Side-chain replacements in a helical minibinder against Crp

The starting design was a 70-residue minibinder that laid two helices against a largely helical surface of the DNA-binding transcriptional dual regulator Crp from Lachnospiraceae. All structures and binding effects described here were computed, and only experiments could confirm them.

Target: METKQQFLEKINKVKGSKRDYLNKLFQYVLEAVIRAAVHKNVKKDEFIIRAGEPCDTVYIILKGDVAGVDYQKLGKVYYFMDFAKMYIVGDFEIFSEDTNYNVSICASKDSELLAIPASIYWKWIKHDENALLLRIKNIMTILTSEKASDRKYMFMSCKSVL

Starting binder: MREEKIEELFELIKDLIKGYFEVVRLEREIIRLYKESGDEELIEEYREAKEKRKELNRKIKEVLDEIESS

The two are predicted to dock like this:
């Protein structure tokens, strides 16, 4: 069984602003999250989340990077390229109250993750106001970035006057 | 009061995320259809979805400011 101190020591091995964010986020973390968290290693190009599967797990990106993948009948792969802001994946569907993942996520580098059951993540986040407000602000930043939410390339190929 | 604002925040963030997924869906459809036929109605729907997300973002900022100032 992992203690809160041992859990936070894993967070402290993370680098840069991601470490600062995660330390603040987990400051008052529920003990059940610590007990349920599972450390995972994934290889570059390995799927972490597959669209259409039940959204039962939230992943914390400790090391490495991830990208969104859009698999269409043309076989194209589509990536979110703003890795500085993608610290956590799989919790959008918890907030949106969806039952299945909407977007597939792959590791873009060899990565280390913490996997947390979605039900336990939700139990924590809805009662930890510190974590809730911090995560919502981060989500707003992700979703309103011109790079993440407004893809000029796609729109320009459809109509130049747009 | 604070709990009511937190509940409002949950509803707004839910709508913002659903709007994001709708924008992503529309972007995919516009690329697929525009290469074949150029669907102006779908482009207008996409613009409307983006404007709705801007309004939701503004409302969420207002609620966050109210929570932090209380």
């Amino acid at each position: 069984m992992e203690t809160k101190q041992q859990f936070l020591e894993k967070i402290n091995k993370v680098k840069g602003s991601k470490r600062d964010y995660l330390n603040k986020l987990f400051q008052y973390v529920l003990e059940a999250v610590i007990r349920a968290a599972v450390h995972k290693n994934v290889k570059k190009d390995e799927f972490i989340i597959r669209a259409g599967e039940p959204c039962d797990t939230v992943y914390i990106i400790l090391k490495g990077d991830v990208a969104g993948v859009d698999y269409q009948k043309l076989g194209k792969v589509y990536y979110f390229m703003d890795f500085a802001k993608m610290y956590i994946v799989g919790d959008f569907e918890i907030f949106s109250e969806d039952t299945n993942y909407n977007v597939s996520i792959c590791a873009s580098k060899d990565s280390e993750l913490l996997a947390i059951p979605a039900s336990i993540y939700w139990k924590w986040i809805k009662h930890d106001e510190n974590a809730l407000l911090l995560r919502i602000k981060n989500i707003m930043t992700i979703l309103t970035s011109e790079k993440a939410s407004d893809r000029k390339y796609m729109f320009m190929s459809c109509k130049s006057v747009l | 009061m604070r709990e009511e604002k937190i509940e409002e925040l949950f509803e707004l963030i839910k709508d913002l995320i659903k709007g994001y997924f709708e924008v992503v869906r529309l972007e995919r459809e516009i690329i697929r259809l525009y290469k074949e036929s150029g669907d102006e109605e779908l482009i207008e729907e996409y613009r409307e979805a983006k404007e709705k997300r801007k309004e939701l973002n503004r409302k969420i900022k207002e609620v966050l400011d109210e929570i932090e100032s209380s």

Along the binder's first helix, Leu9, Phe10, Ile13, Ile17 and Phe21 covered a nonpolar patch that included target Phe92, Phe95 and Ile136. From the second helix, Ile60 and Leu64 rested on target Met140, and both helices added salt bridges. Each trial modified the best design so far, called the parent sequence.

1. R53K left the ranking essentially unchanged. Lysine kept arginine's hydrogen bond to the backbone of target Leu143, while binder Lys50 lost its salt bridge to target Asp150. The replacement was not kept.

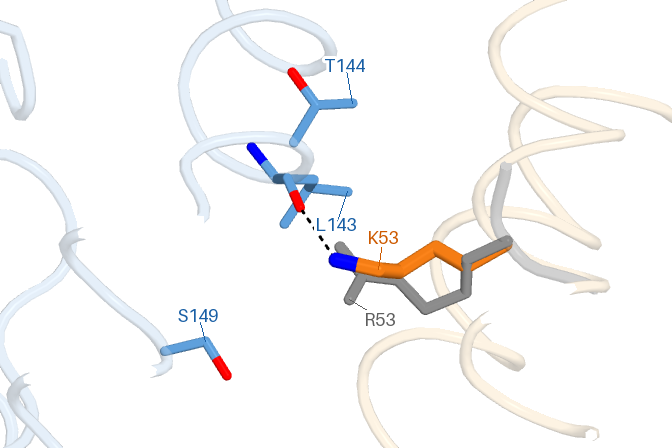
R53K near target Leu143 and Thr144, with the old side chain in gray, the new in orange and target residues in blue. Dashes in these pictures mark polar contacts in a single prediction; the text goes by what most predictions agree on, which may be fewer bonds.

2. Y20W+I67L ranked level with the parent sequence, which stayed. The larger ring still touched target Leu143 and also reached Phe92 and Arg151, while leucine took isoleucine's place against target Leu133. The wider contact brought no net advantage.

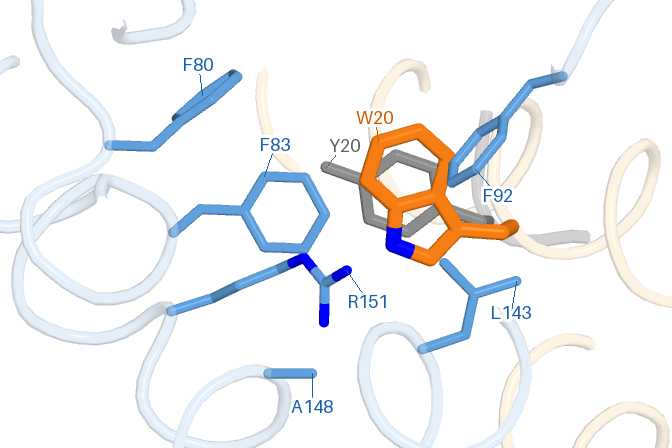
Y20W among target Phe92, Leu143 and Arg151.

3. L16K+K50R+I60Q was predicted to weaken binding and was dropped. Binder Lys16 added a hydrogen bond to target Thr144, but position 50 lost its salt bridge. Polar side chains now lay against target Met140 and Leu143, and the cost of stripping their water may explain the result.

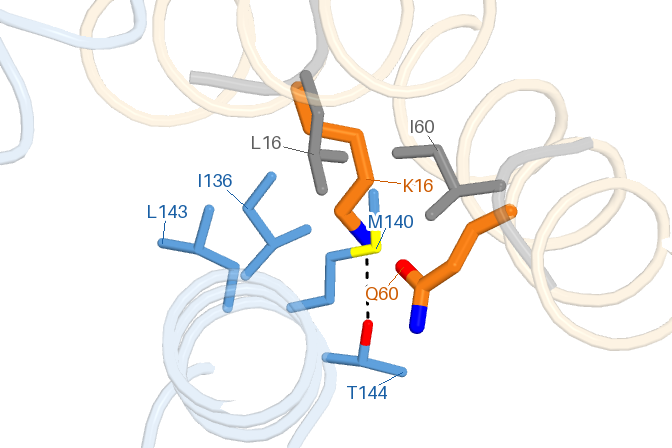
L16K+I60Q beside target Met140, Leu143 and Thr144.

4. K14R+I60D underperformed in silico and was discarded. Arginine preserved the salt bridge to target Glu97, but aspartate gave up isoleucine's contact with target Met140, and the binder shifted. A short, charged group facing methionine is the likelier culprit, although it was not tested alone.

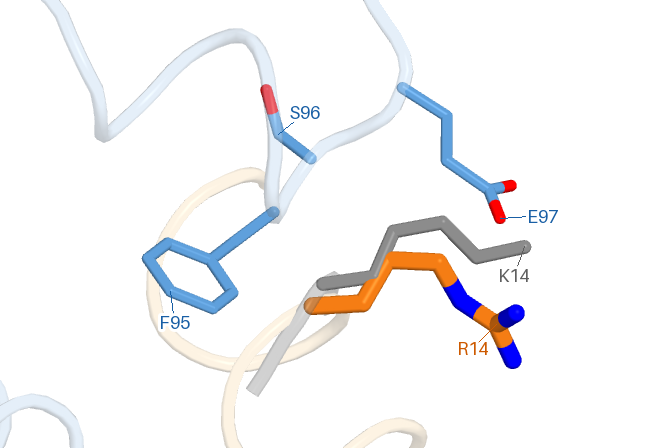
K14R beside target Ser96 and Glu97.

5. E40A+I43L made no appreciable difference by the score and was not retained. Neither position had a stable contact with the target before or after, consistent with that indifference.

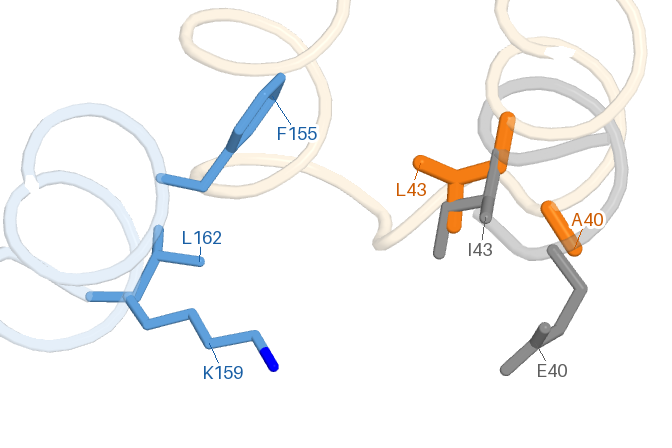
E40A+I43L with target Phe155, Lys159 and Leu162.

6. R28V tied with the parent sequence, which remained in place. Valine could not reproduce the salt bridge to target Asp70, but still touched that residue and also met Tyr79. Either the new packing compensated or the ion pair was worth little.

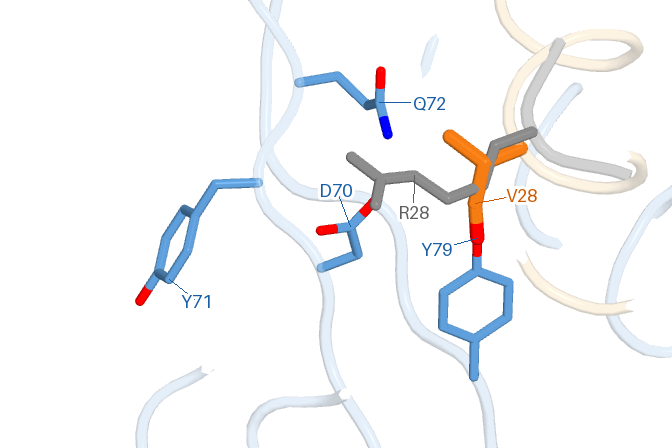
R28V near target Asp70 and Tyr79.

7. L9N+E27Q was predicted to destabilize the complex and was rejected. Binder Leu9 had lain against target Ile136, and binder Glu27 against target Met154. The variant could not be placed reliably, so blaming the lost nonpolar leucine remains conjecture.

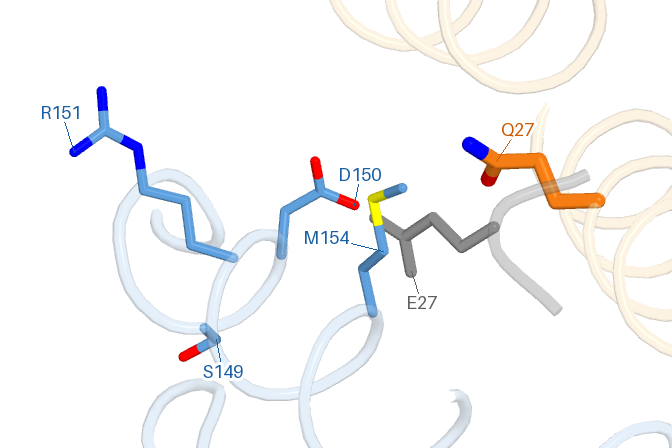
E27Q with target Asp150, Arg151 and Met154.

8. I60T was neutral in silico and was not adopted. Threonine, branched like isoleucine, maintained the contact with target Met140. Its methyl group may have supplied enough nonpolar surface where aspartate had not.

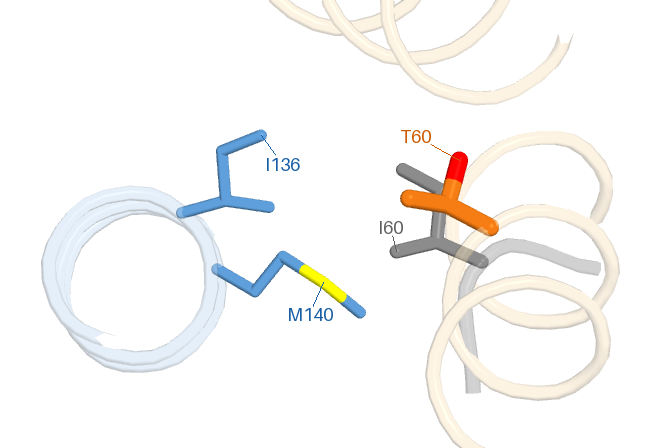
I60T beside target Ile136 and Met140.

9. With I17L+K50E the ranking hardly moved, and the parent sequence stood. Leucine held on to target Phe92 and Phe95 but let go of Ser96 and Ile139. Glutamate abolished the salt bridge to target Asp150, suggesting that this pairing was dispensable.

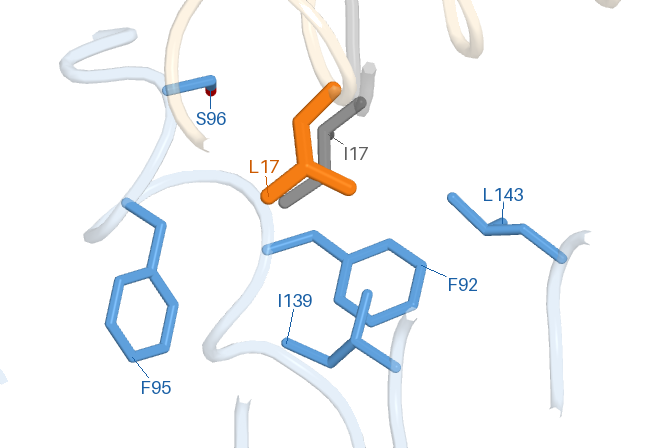
I17L among target Phe92, Phe95, Ser96 and Ile139.

10. F21Y performed on a par with the parent sequence and was set aside. The ring stayed against target Phe92, Asn102 and Val103, and a hydrogen bond to Glu93 replaced simple packing. That bond perhaps only repaid the cost of taking the hydroxyl out of water.

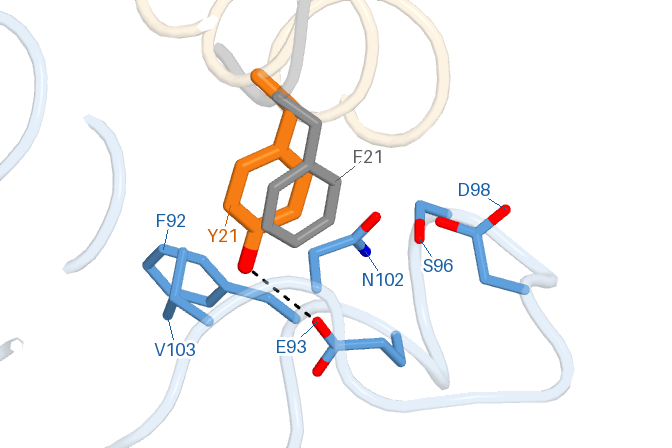
F21Y with target Phe92, Glu93, Asn102 and Val103.

11. R2M+L16Y+R28S+L64F left predicted binding about the same and was not kept. Salt bridges to target Glu129 and Asp70 gave way to packing and a hydrogen bond, respectively. The tyrosine hydrogen-bonded to the backbone of target Leu143, and position 64 moved from target Met140 to Leu133, Ile136 and Lys137. Gains and losses may have cancelled.

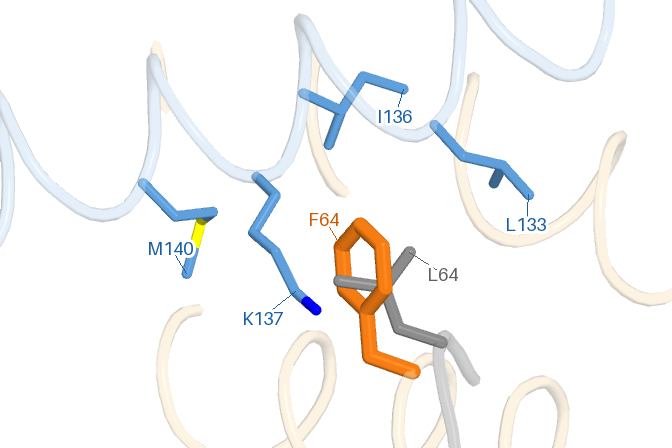
L64F among target Leu133, Ile136, Lys137 and Met140.

12. I13M+K61V+L64M+I67N ranked far lower and was discarded. In the parent sequence, Ile13, Leu64 and Ile67 had covered target Ile136, Met140 and Leu133, respectively, while binder Lys61 only grazed the surface. Disturbing these nonpolar contacts together may have spoiled the fit, but no trustworthy binding geometry emerged to show how.

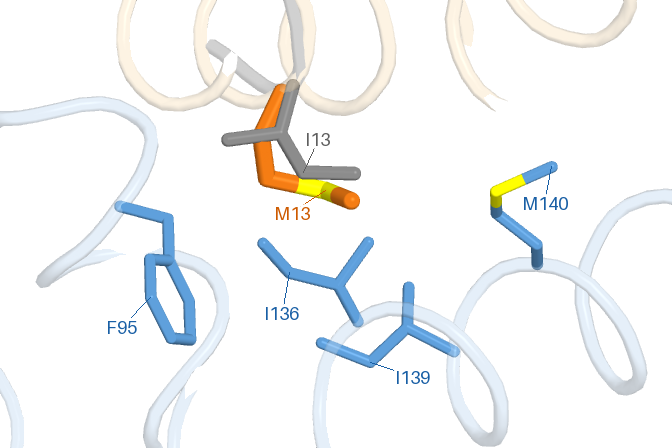
I13M with target Phe95, Ile136 and Ile139.

13. I31L+L64I was predicted to strengthen binding and became the parent sequence. Binder position 31 moved from target Met154 to Tyr153, and position 64 from target Met140 to Lys137, while binder Lys61 settled against that Met140. Both replacements altered only branching, which points to a better shape match, though neither can be credited separately.

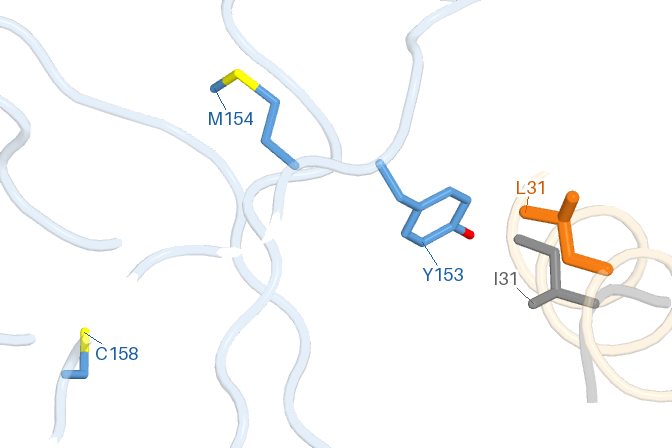
I31L beside target Tyr153 and Met154.

14. Y20F+V24S+I30A+N57K outperformed the parent sequence in silico, and all four were carried forward. Phenylalanine kept tyrosine's contacts with target Met81 and Leu143, while binder Ser24 and Ala30 made no lasting contact. Where asparagine had simply touched target Thr144, lysine also hydrogen-bonded to it and reached Met140, a plausible but unisolated source of the gain.

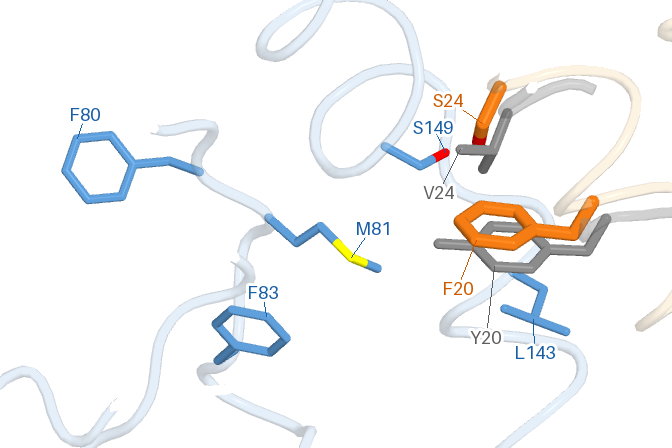
Y20F+V24S near target Phe80, Met81 and Leu143.

15. I13V ranked about the same and was not retained. The shorter side chain stayed on target Ile136 and exchanged Phe95 and Ile139 for Met140. The binder shifted too, which may have made up for the missing carbon.

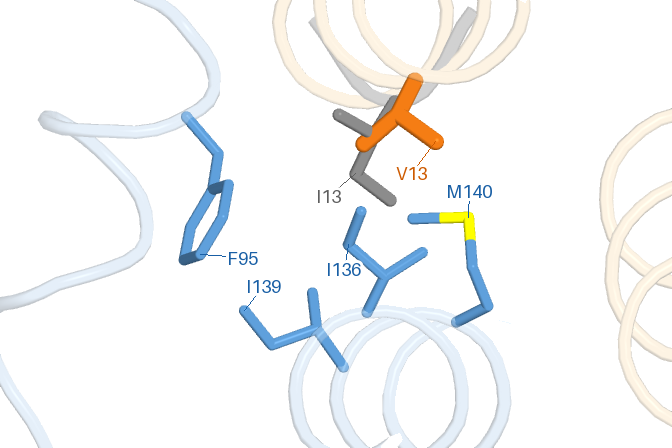
I13V among target Phe95, Ile136, Ile139 and Met140.

16. F20W+Y46E was equivalent by the score, so the parent sequence stayed. Tryptophan met target Met81 and Leu143 just as phenylalanine had. Position 46 traded a glancing contact with target Met154 for a salt bridge to Arg151, without net benefit.

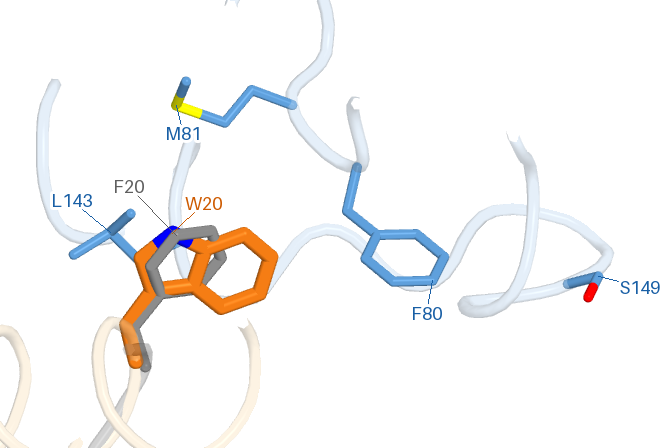
F20W beside target Met81 and Leu143.

17. I60M was predicted to stabilize the complex and was adopted. Isoleucine had touched only target Met140, whereas methionine extended across Leu143 and Thr144 as well. The binder shifted, bringing its Ile13 and Ile17 onto target Met140. A long, flexible, nonpolar chain seems to suit this patch better than the branched or polar ones tried on earlier backgrounds.

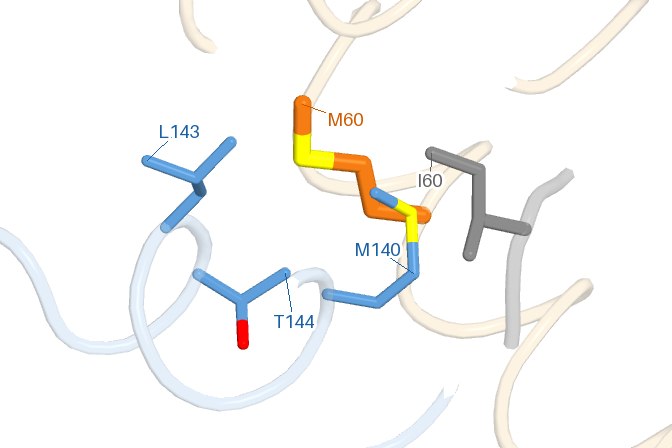
I60M with target Met140, Leu143 and Thr144, the old binder superimposed on the new pose.

18. R53K+K59Q+E68D ranked higher and became the parent sequence. Binder Arg53 had by now lost stable contact, and lysine there formed salt bridges with target Glu146 and Asp150. Binder Gln59 stayed off the target, and position 68 kept its salt bridge to target Lys137. The new ion pairs are a reasonable explanation, but R53K alone had been neutral in trial 1, so the changed surroundings or its companions probably mattered.

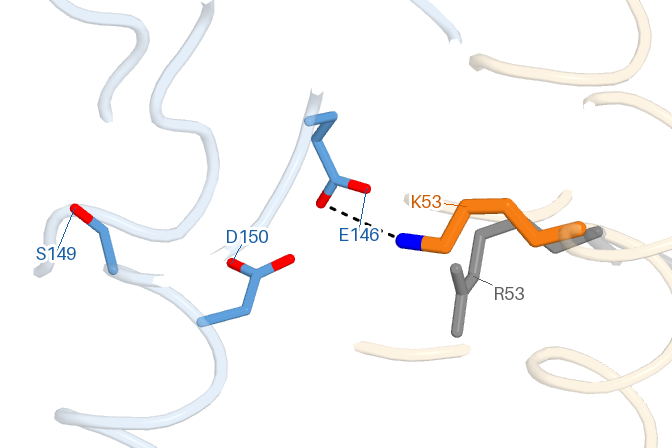
R53K near target Glu146 and Asp150.

19. I13V, repeated on this background, left the ranking much as it was and was not kept. Valine remained against target Ile136 and Met140 but lost Phe95, a contact that again appeared expendable.

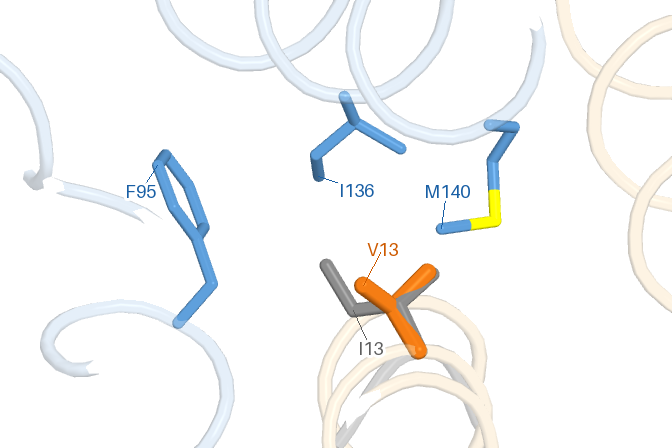
I13V beside target Phe95, Ile136 and Met140.

The best design overall came from trial 18 and ranked far higher than the start. It carried Y20F+V24S+I30A+I31L+R53K+N57K+K59Q+I60M+L64I+E68D, and its interface was modelled with confidence.

Final binder: MREEKIEELFELIKDLIKGFFEVSRLEREALRLYKESGDEELIEEYREAKEKKKELKRQMKEVIDEIDSS

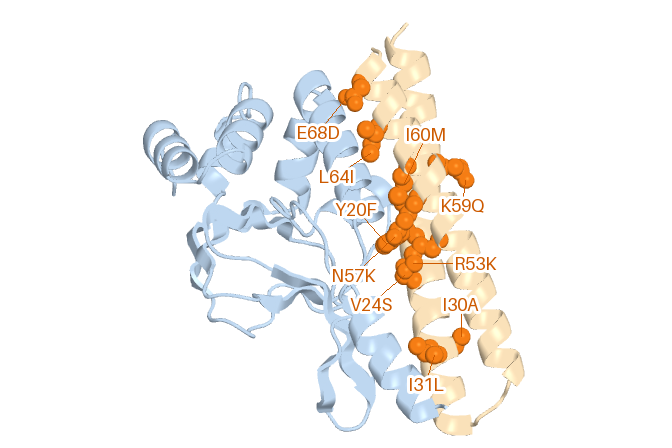
The whole final complex, with the target in pale blue, the binder in pale orange and side chains that differ from the start as orange spheres.

Against this target, the predictions favored a nonpolar center with complementary charges around it. On the binder's first helix, aromatic Phe10, Phe20 and Phe21 and aliphatic Ile13 and Ile17 covered the surface around target Phe92, Phe95, Ile136, Met140 and Leu143. On the second, Met60, Ile64 and Ile67 followed the target helix from Leu133 to Thr144, and methionine at position 60 was the only gain traced to a single replacement. At the edges, binder Lys14, Lys18, Lys53 and Lys57 met target Glu97, Asp98, Glu146 and Asp150, while binder Asp68 paired with target Lys137.

The predictions gave no reward for variants with tryptophan at binder position 20 or tyrosine at 21, and some salt bridges could be lost without evident cost. They disfavored combinations that put charged or amide side chains at nonpolar binder positions 9, 16, 60 or 67, although individual blame was never established. They therefore favor keeping that face hydrophobic, refining its shape and leaving charge at the rim.